# Mutating an antibody Fv against a bacterial MerR-type protein

The target is a bacterial HTH merR-type domain-containing protein.

Target sequence: MKIDLENSNRLYYSIKEVATHFGVNESLLRFWETEFNIINPRKTDGGARQYTKKNIEDIAVVYHLVKEKGLTLEGARQTLKQRKDEETRKVQVIQKLEQIKKELEDLEREFDSSFD

Starting Fv, numbered sequentially along each chain: VH: EVQLQQSGAELVKAGASVKLSCPASGLDFANYYMHWVKQRPEQGLEWIGRIFPSFRATKFDPKFQGKATITADTSSNTAYLQLSSLTSEDTAVYYCARDDDEGNYYWGQGTTLTVSS VL: DIQMTQSSSSFSVSLGDRVTITCKATEDIDNELAWYQQKPGSAPRLLISGASTLQTGVPSRFSGSGSGKDYTLSITSLQTEDVATYYCQQDKGGTLTFGGGTKLEIK

Predicted structure:
């Protein structure tokens, strides 16, 4: 059964549900957990894995790179590192632009109050 | 149903290499870990390493780095353990063991390796 | 990495005894712990998985408990077929580490 991540209210999913969602063995998910550091689900006190929506989205990226694009494990790791570096740069640029916008808004406010 | 039918006993000279086999039947070979475990006479169990066959991904205990090589052939559903530069310390029983989704481990009967001088 | 220590290498026991074998990990293993029984000349036999889950065909006199770093295998009313060596094993992160083993011997 496919999980509808966009419309689900559930906080956690079982390894069986996630394996069914991707059409893979549970063993493959445990294997990827050891091979990709972005896949890090919580575990209950009894050792059962609890997957969040974020965990499932991260698994979907790994699935795409490995199963659909056919990358080696190391190739997939390098692609994930490159994507993270690119996203980090985008966030830093956005934050700087937001800071500049705020400074301009503050300056505009000071200018307006000086003539009023 | 899951059966691990390990190869027969080996007597090998010190300094040589040996390749032990673990043909598997009864389950999906390619998408489950296969482990190799060493047990010296009157000693405990030592994990050597594992392979995930569909990705040929291996991991080893540091004590066996450079000593052991683990491979798998998905067309014959067989895992292999190769040991190099054999010494008397390598005389042991070697087990293959396979997990499942329910936390079970299925063990082969073991292969006895004797290293002669 | 993770090391497993069993408290005793051997116990002298009598038939009908309650036997408790303990196993300590160097770090929290999230109940990813198994107990095995091994008799001479045979491969290990899985008794308990997930720290407390009794395997099919294993007598109910065997039980497992514990959490975190500390785990226990209990055998109530020991029988002659229970004389063997017992190992704990962790499999957190897809690697295996075994305890040193505890041999049960009849007094």
């Amino acid at each position: 059964m496919k999980i509808d991540l966009e419309n689900s209210n559930r906080l956690y999913y079982s390894i069986k549900e996630v394996a069914t969602h991707f059409g893979v063995n549970e063993s493959l998910l445990r294997f990827w957990e050891t091979e990709f550091n972005i896949i890090n689900p919580r575990k209950t006190d009894g050792g059962a894995r609890q997957y969040t929506k974020k965990n499932i989205e991260d698994i979907a990226v790994v699935y795409h790179l490995v199963k659909e694009k056919g990358l080696t494990l190391e190739g997939a790791r390098q692609t994930l590192k490159q994507r993270k570096d690119e996203e980090t740069r985008k966030v830093q640029v956005i934050q700087k632009l937001e800071q500049i916008k705020k400074e301009l808004e503050d300056l505009e406010r000071e200018f307006d109050s000086s003539f009023d | 149903e899951v059966q691990l039918q390990q190869s027969g006993a080996e007597l090998v000279k010190a300094g040589a290499s040996v390749k032990l086999s673990c043909p598997a039947s009864g389950l999906d070979f390619a998408n489950y870990y296969m482990h190799w475990v060493k047990q010296r006479p009157e000693q405990g169990l030592e994990w050597i390493g594992r392979i995930f066959p569909s990705f040929r991904a291996t991991k080893f205990d540091p004590k066996f780095q450079g000593k052991a090589t683990i491979t798998a052939d998905t067309s014959s559903n067989t895992a292999y353990l190769q040991l190099s530069s054999l010494t008397s310390e390598d005389t042991a029983v070697y087990y293959c063991a396979r997990d499942d989704d329910e936390g079970n481990y299925y063990w082969g009967q073991g292969t006895t390796l004797t290293v002669s001088s | 990495d993770i090391q497993m220590t069993q408290s005793s290498s051997s116990f002298s026991v009598s038939l009908g005894d309650r036997v408790t074998i303990t196993c300590k990990a160097t770090e929290d293993i999230d109940n990813e712990l198994a107990w095995y029984q091994q008799k001479p000349g045979s491969a290990p036999r899985l008794l308990i998985s997930g720290a407390s889950t009794l395997q099919t065909g294993v007598p109910s006199r065997f039980s497992g408990s514990g959490s975190g770093k500390d785990y226990t295998l209990s055998i109530t009313s020991l029988q002659t077929e229970d004389v063997a060596t017992y190992y704990c094993q962790q499999d957190k992160g897809g690697t295996l580490t075994f305890g040193g083993g505890t041999k049960l011997e009849i007094k």

Nothing here is measured: every structure and every effect on binding is a model's prediction.

1. Within the binder, VH D101→L is predicted to decrease affinity for the target sharply. In the starting design, this CDR-H3 aspartate forms a salt bridge with target R30, hydrogen-bonds to the backbone of target S27 and rests against target E26 despite their shared charge. Leucine can make neither polar interaction, which may explain the loss, but the mutant cannot be placed reliably on the target. The starting design remains the template, meaning the best design so far, on which the next mutations are made.

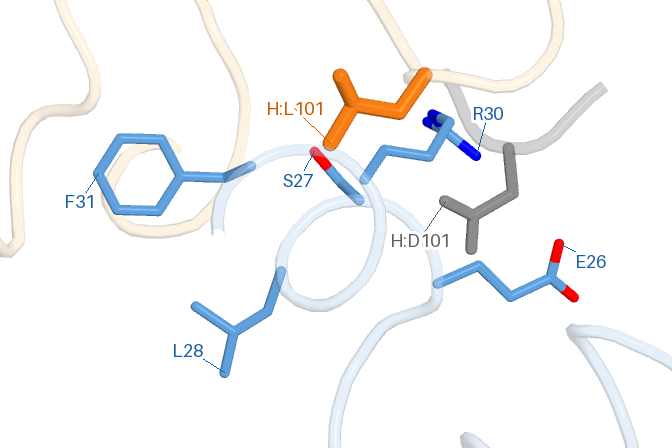
VH D101→L is overlaid on the template's pose, with the old side chain gray, the new one orange, and target E26, S27, L28, R30 and F31 blue. Only one of the repeated predictions is pictured each time, with dashes for its possible hydrogen bonds; the text counts only contacts that most of the models share.

2. As for VH D100→E, the modelled binder ends up binding about as well as before. This CDR-H3 residue hydrogen-bonds to target R30 through its backbone, so a longer side chain can leave that bond intact. Nearby, VH D101 loses its salt bridge to target R30, while VH E102 gains one to target K16 and new hydrogen bonds reach target N25 and E26. These shifts may cancel out, and the template is unchanged.

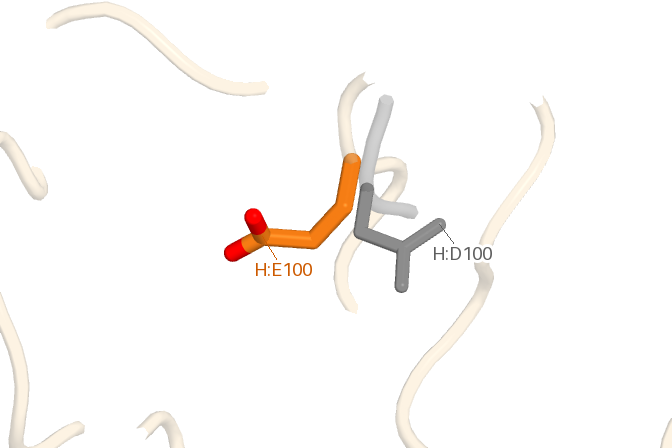
The close-up shows VH D100→E, with no target residue near enough to be drawn.

3. If you make VH N31→T and VH D101→H in this binder, predicted binding goes down steeply. In the template, the backbone of VH N31 in CDR-H1 hydrogen-bonds to target S27, and VH D101 pairs with target R30. The mutant yields no trustworthy complex. Replacing a small acid with a bulkier, mostly neutral ring is a plausible cause, although the threonine may share the blame. Neither mutation is kept.

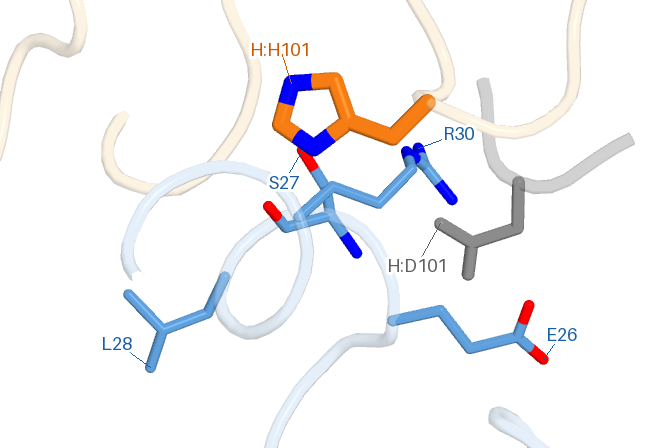
VH D101→H is overlaid on the template's pose beside target E26, S27, L28 and R30.

4. The design with VL N31→Y, VL G93→Q and VL G94→L is predicted to bind more loosely than the template. In CDR-L1, the tyrosine keeps the hydrogen bond to the backbone of target D45 and spreads its contact from G46 across D45 to G47. In CDR-L3, the glutamine only grazes target T34, as the glycine does, and the leucine newly reaches target R30, which loses its salt bridge to VH D101. Crowding that arginine or removing flexible glycines may outweigh the added contact. The template stays.

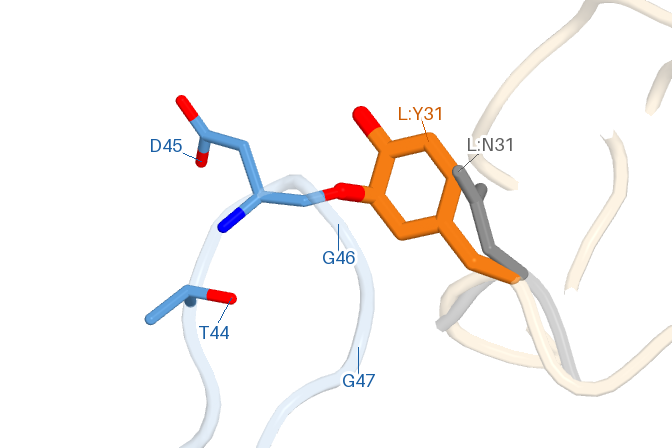
VL N31→Y is shown with target T44, D45, G46 and G47.

5. For the VH N31→Q variant, binding to the target is expected to improve. The backbone hydrogen bond to target S27 survives, and the glutamine, one methylene longer, now lies against target N25. In exchange, VH D28 loses its hydrogen bond to that asparagine and VH Y32 loses its contact with it. A polar side chain with more reach seems to suit this spot. This design becomes the template.

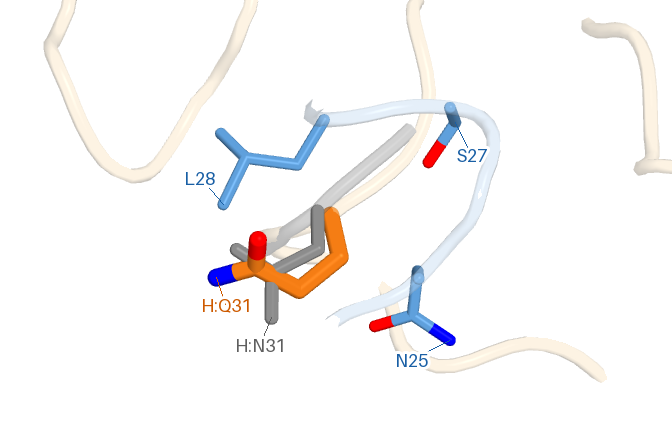
VH N31→Q is shown with target N25, S27 and L28.

6. The computed binding outcome for VH F52→W, VH A57→L and VL G93→Y, compared with the template, is a large loss. In the template's CDR-H2, VH F52 sits against target S27, L28 and F31, and VH A57 also meets target F31, while VL G93 is at the fringe near target T34. All three replacements are larger, so overfilling a snug interface is a reasonable guess. The mutant's placement is too uncertain to check this, and the design is set aside.

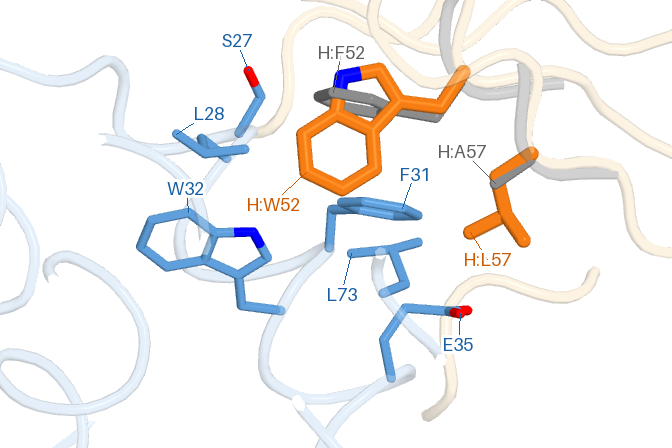
VH F52→W and VH A57→L are overlaid on the template's pose with target S27, L28, F31, W32, E35 and L73.

7. Within the binder, VH D28→F greatly decreases predicted affinity. In the template this CDR-H1 aspartate only brushes target N25, yet with phenylalanine no dependable binding arrangement emerges. The contacts do not explain so large an effect, a reminder that a residue with little direct contact is not always free to change. The aspartate stays.

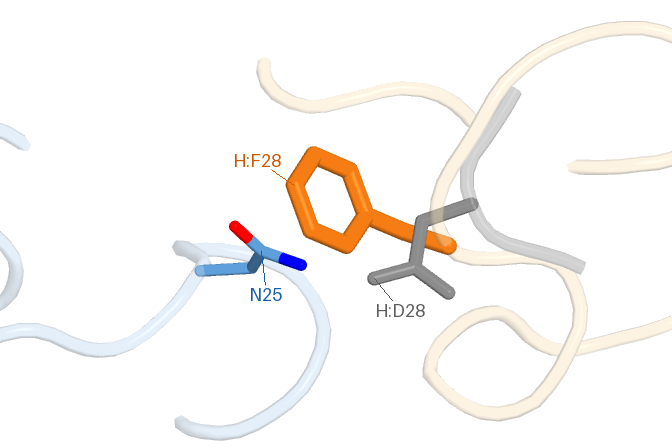
VH D28→F is shown beside target N25.

8. As for VH R50→K with VH D99→E, the binder ends up binding far worse in the prediction. VH R50 in CDR-H2 lies just within reach of target T34 and E35, whereas the lysine makes no lasting contact. In CDR-H3, the longer glutamate turns a marginal contact with target R30 into a salt bridge, while VH D101 trades its own bridge for a backbone hydrogen bond. VL N31 also stops resting on target G46. The new salt bridge thus only replaces an old one, and neither mutation can be blamed alone. Both are dropped.

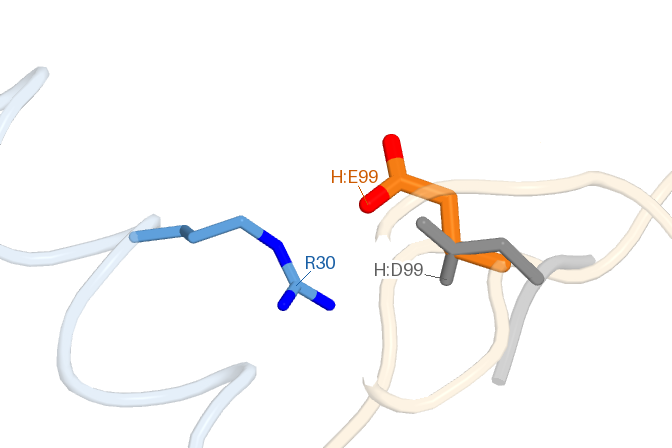
VH D99→E is shown beside target R30.

9. If you make VH Y32→W, VH F52→L and VH D101→N, modelled binding goes down a long way. The template sets VH Y32 against target S27, VH F52 against target S27, L28 and F31, and VH D101 against target E26, S27 and R30. The mutations enlarge one ring, remove another and neutralize the acid. Any of these could matter, and the complex is too poorly defined to say which. The template is retained.

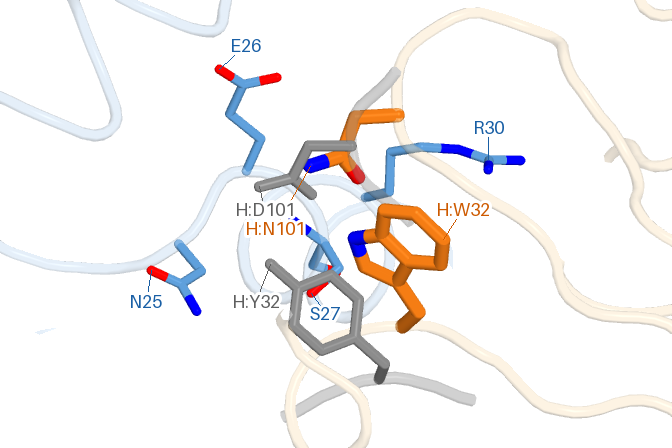
VH D101→N and VH Y32→W are shown with target N25, E26, S27 and R30.

10. The design with VL D30→S and VL N31→S is predicted to bind more tightly than the template. VL D30 leans on target K43, whereas the serine makes a backbone-to-backbone hydrogen bond with target G47. VL S31 preserves the asparagine's hydrogen bond to the backbone of target D45 and its contact with target G46. Small side chains may let CDR-L1 settle against this glycine-rich loop, and removing an acid near target D45 could also help. Both mutations enter the template.

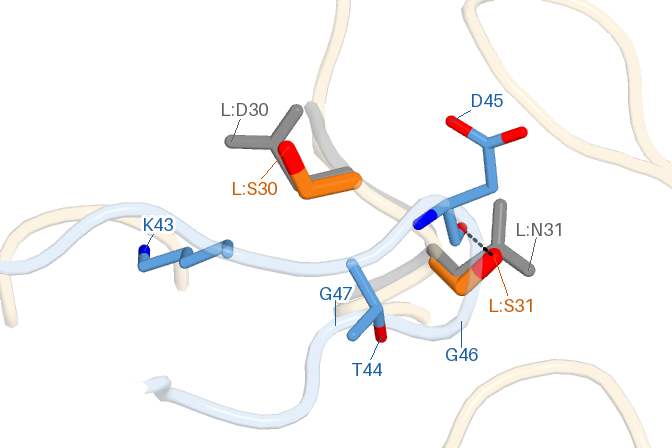
VL D30→S and VL N31→S are shown with target K43, T44, D45, G46 and G47.

11. For the variant with VL S30→R and VL G93→V, binding is expected to deteriorate. The arginine keeps the backbone bond to target G47, lies along target K43, hydrogen-bonds to the target backbone at K43 and T44, and forms a salt bridge with target D45. However, VL S31 loses its bond to the backbone of target D45, and the valine, like the glycine, hardly reaches target T34. Immobilizing a long side chain or stiffening CDR-L3 may cost more than the new bonds return. Neither mutation is kept.

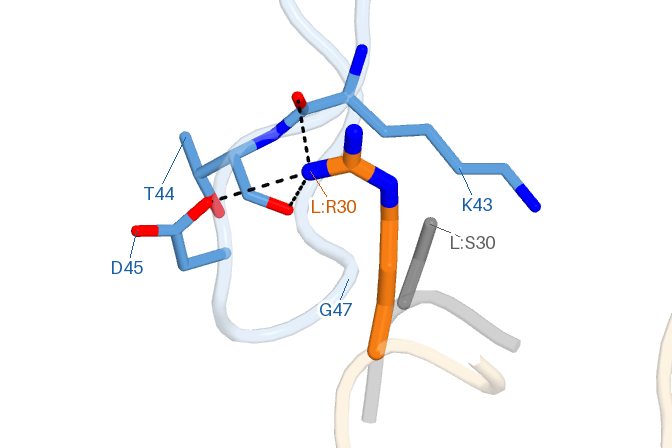
VL S30→R is shown with target K43, T44, D45 and G47.

12. The predicted binding outcome for VH Y33→T, VH A57→Q and VL K92→R, relative to the template, is a loss. The threonine gives up the tyrosine's contact with target F31 and only skims target S27. The glutamine keeps contact with target F31 and adds L73, while the arginine brings positive charge close to target K43, which the lysine scarcely meets. VH R50 gains a salt bridge to target E35, and target S27 gains a bond to VH D99 but loses those to VH Q31 and D101. The missing ring and the charge repulsion are both plausible causes. The template stays.

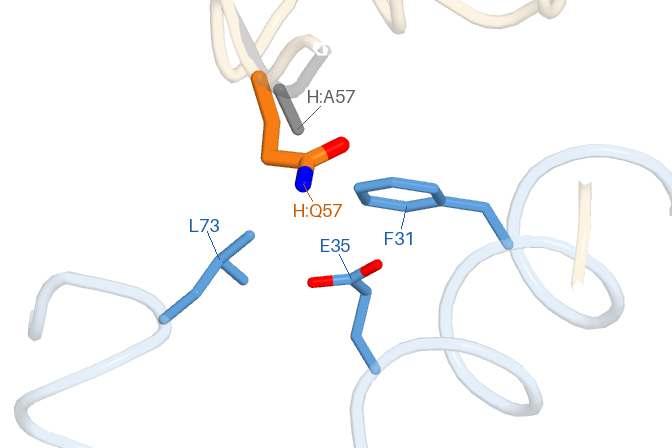
VH A57→Q is shown with target F31, E35 and L73.

13. Within the binder, VH Q31→D, VH Y33→F and VH A57→S together increase computed affinity. The aspartate rests against target N25 without the glutamine's backbone bond to target S27, and the phenylalanine and serine both maintain contact with target F31. Around them, VH R50 gains a salt bridge to target E35 and VH D99 a hydrogen bond to target S27. VH D101 loses its bond to target S27 and now holds target R30 by a backbone hydrogen bond instead of a salt bridge. The VH R50 and D99 gains also appear in design 12, so keeping a ring at VH 33 and a small residue at VH 57 may be part of the difference. All three mutations enter the template.

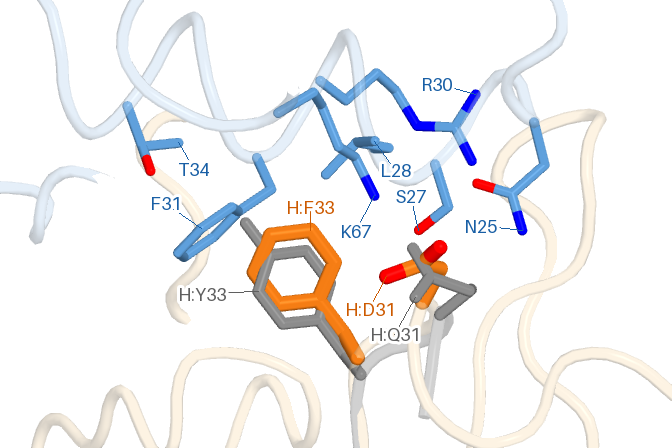
VH Q31→D and VH Y33→F are shown with target N25, S27, L28, R30, F31, T34 and K67.

14. As for VH D101→M, the modelled binder ends up binding much worse. Methionine removes the like-charge contact with target E26, lies against target S27 and R30, and keeps the backbone bond to that arginine. Its neighbours fare badly: VH D99 loses its hydrogen bond to target S27 and its salt bridge to target R30, VH D100 loses its backbone bond, and VH E102 comes close to target E26. The aspartate may therefore matter mainly by organizing CDR-H3, and it is retained.

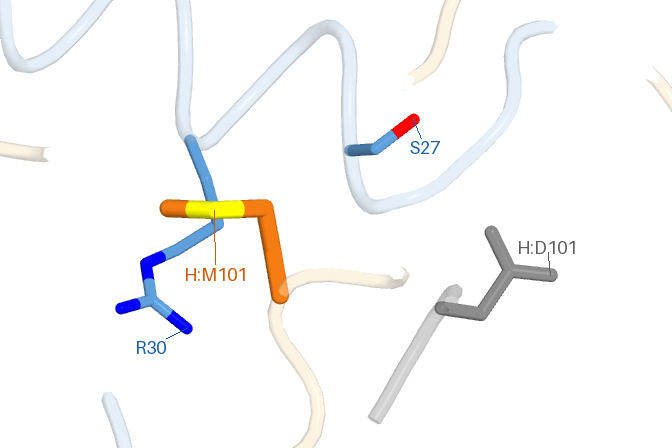
VH D101→M is shown with target S27 and R30, with the template overlaid on the new pose.

15. If you make VH F33→L, VH F52→M and VH F55→Q, predicted binding goes down. All three replacements still touch target F31, but the methionine loses target S27. VH F55 spans target L28, F31, W32, V66 and L73, whereas the glutamine reaches only F31 and L73. A new salt bridge from VH D31 to target K67 does not rescue the design. Broad aromatic rings probably cover this hydrophobic patch better, and the template keeps them.

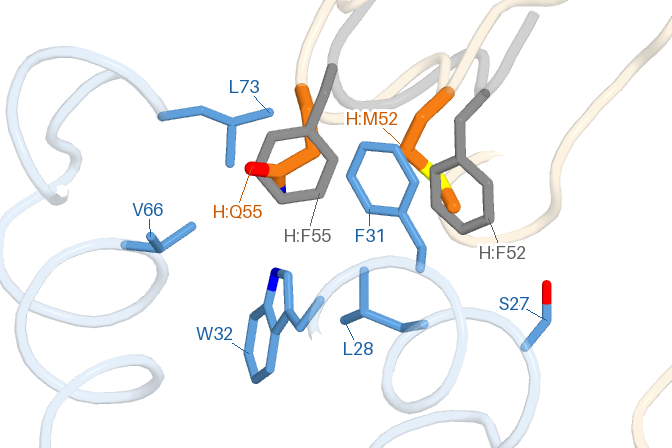
VH F55→Q and VH F52→M are shown with target S27, L28, F31, W32, V66 and L73.

16. The design with VL G50→P is about indistinguishable from the template in predicted binding. This CDR-L2 position makes only glancing contact with target G46, whether as glycine or proline. It seems peripheral enough to tolerate a more rigid backbone, and the mutation is not carried forward.

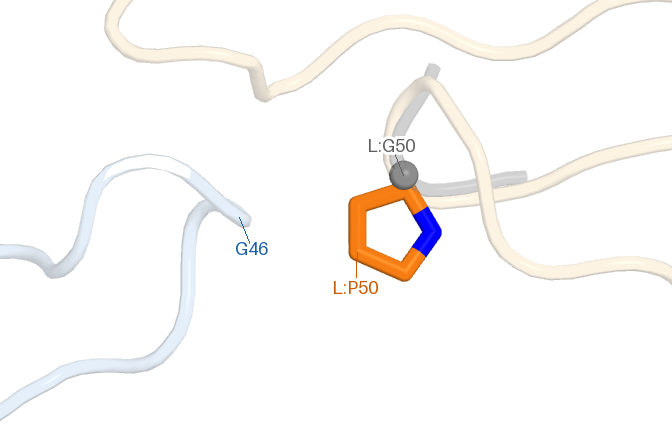
VL G50→P is shown beside target G46.

17. For the VL G50→L variant, binding is expected to persist essentially unchanged. Despite its size, leucine only grazes target G46, as glycine does, and apparently finds no hydrophobic partner. Elsewhere, VH D31 gains a salt bridge to target K67 with no evident benefit. The template stays.

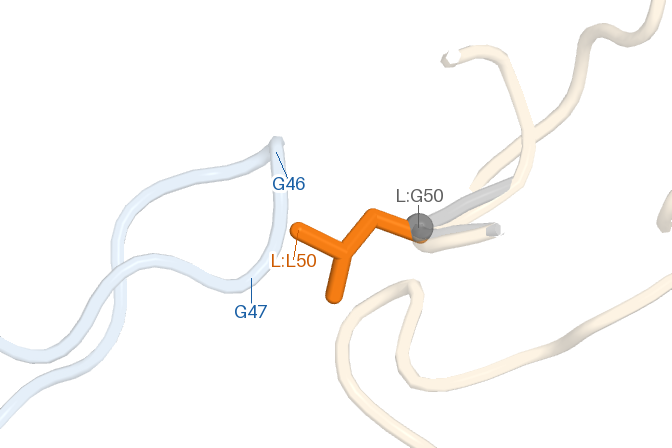
VL G50→L is shown with target G46 and G47.

The best design overall is design 13, which differs from the start by VH N31→D (by way of Q), VH Y33→F, VH A57→S, VL D30→S and VL N31→S. It is predicted to bind far better than the starting Fv, and its interface is modelled with confidence.

Final sequence: VH: EVQLQQSGAELVKAGASVKLSCPASGLDFADYFMHWVKQRPEQGLEWIGRIFPSFRSTKFDPKFQGKATITADTSSNTAYLQLSSLTSEDTAVYYCARDDDEGNYYWGQGTTLTVSS VL: DIQMTQSSSSFSVSLGDRVTITCKATEDISSELAWYQQKPGSAPRLLISGASTLQTGVPSRFSGSGSGKDYTLSITSLQTEDVATYYCQQDKGGTLTFGGGTKLEIK

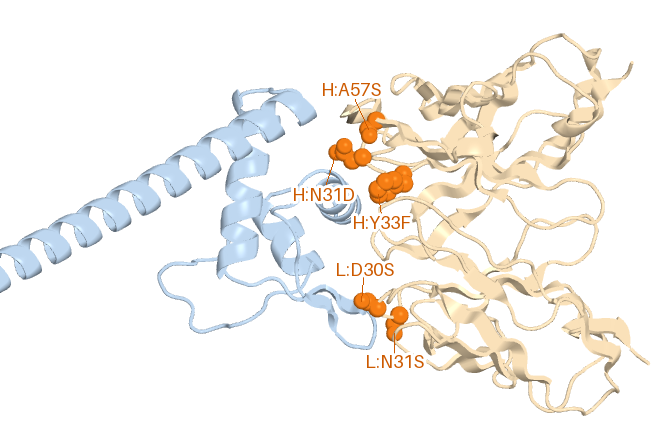
The whole final complex is shown with the target pale blue, the binder pale orange, and the side chains that differ from the start as orange spheres.

Against this target, the predictions favor aromatic cover for the hydrophobic patch around target F31. Phenylalanines at VH 33, 52 and 55 supply it, with VH F55 extending to target W32, V66 and L73, and a small residue at VH 57 fits alongside. These positions change only in combinations, so their individual roles are inferred.

At the polar surface, they favor aspartates at VH 99 and 101, around target S27 and R30, and either acid at VH 100. Every design that replaces VH D101 is predicted to bind far worse, although its own salt bridge appears dispensable. A polar glutamine or aspartate at VH 31 suits target N25, VH Y32 lies beside it, and VH R50 pairs with target E35. Serines at VL 30 and 31 suit the target's D45 to G47 turn, while VL E32 pairs with target K43 and R49.

The predictions disfavor hydrophobic replacements for VH D101, phenylalanine at VH 28, and combinations that strip the aromatic rings or add bulk at VH 57 or VL 30, 31 and 93. VL 50 tolerates proline or leucine without gain. An extra salt bridge or a wider contact is a poor guide on its own, so judge each mutation also by what its neighbours lose.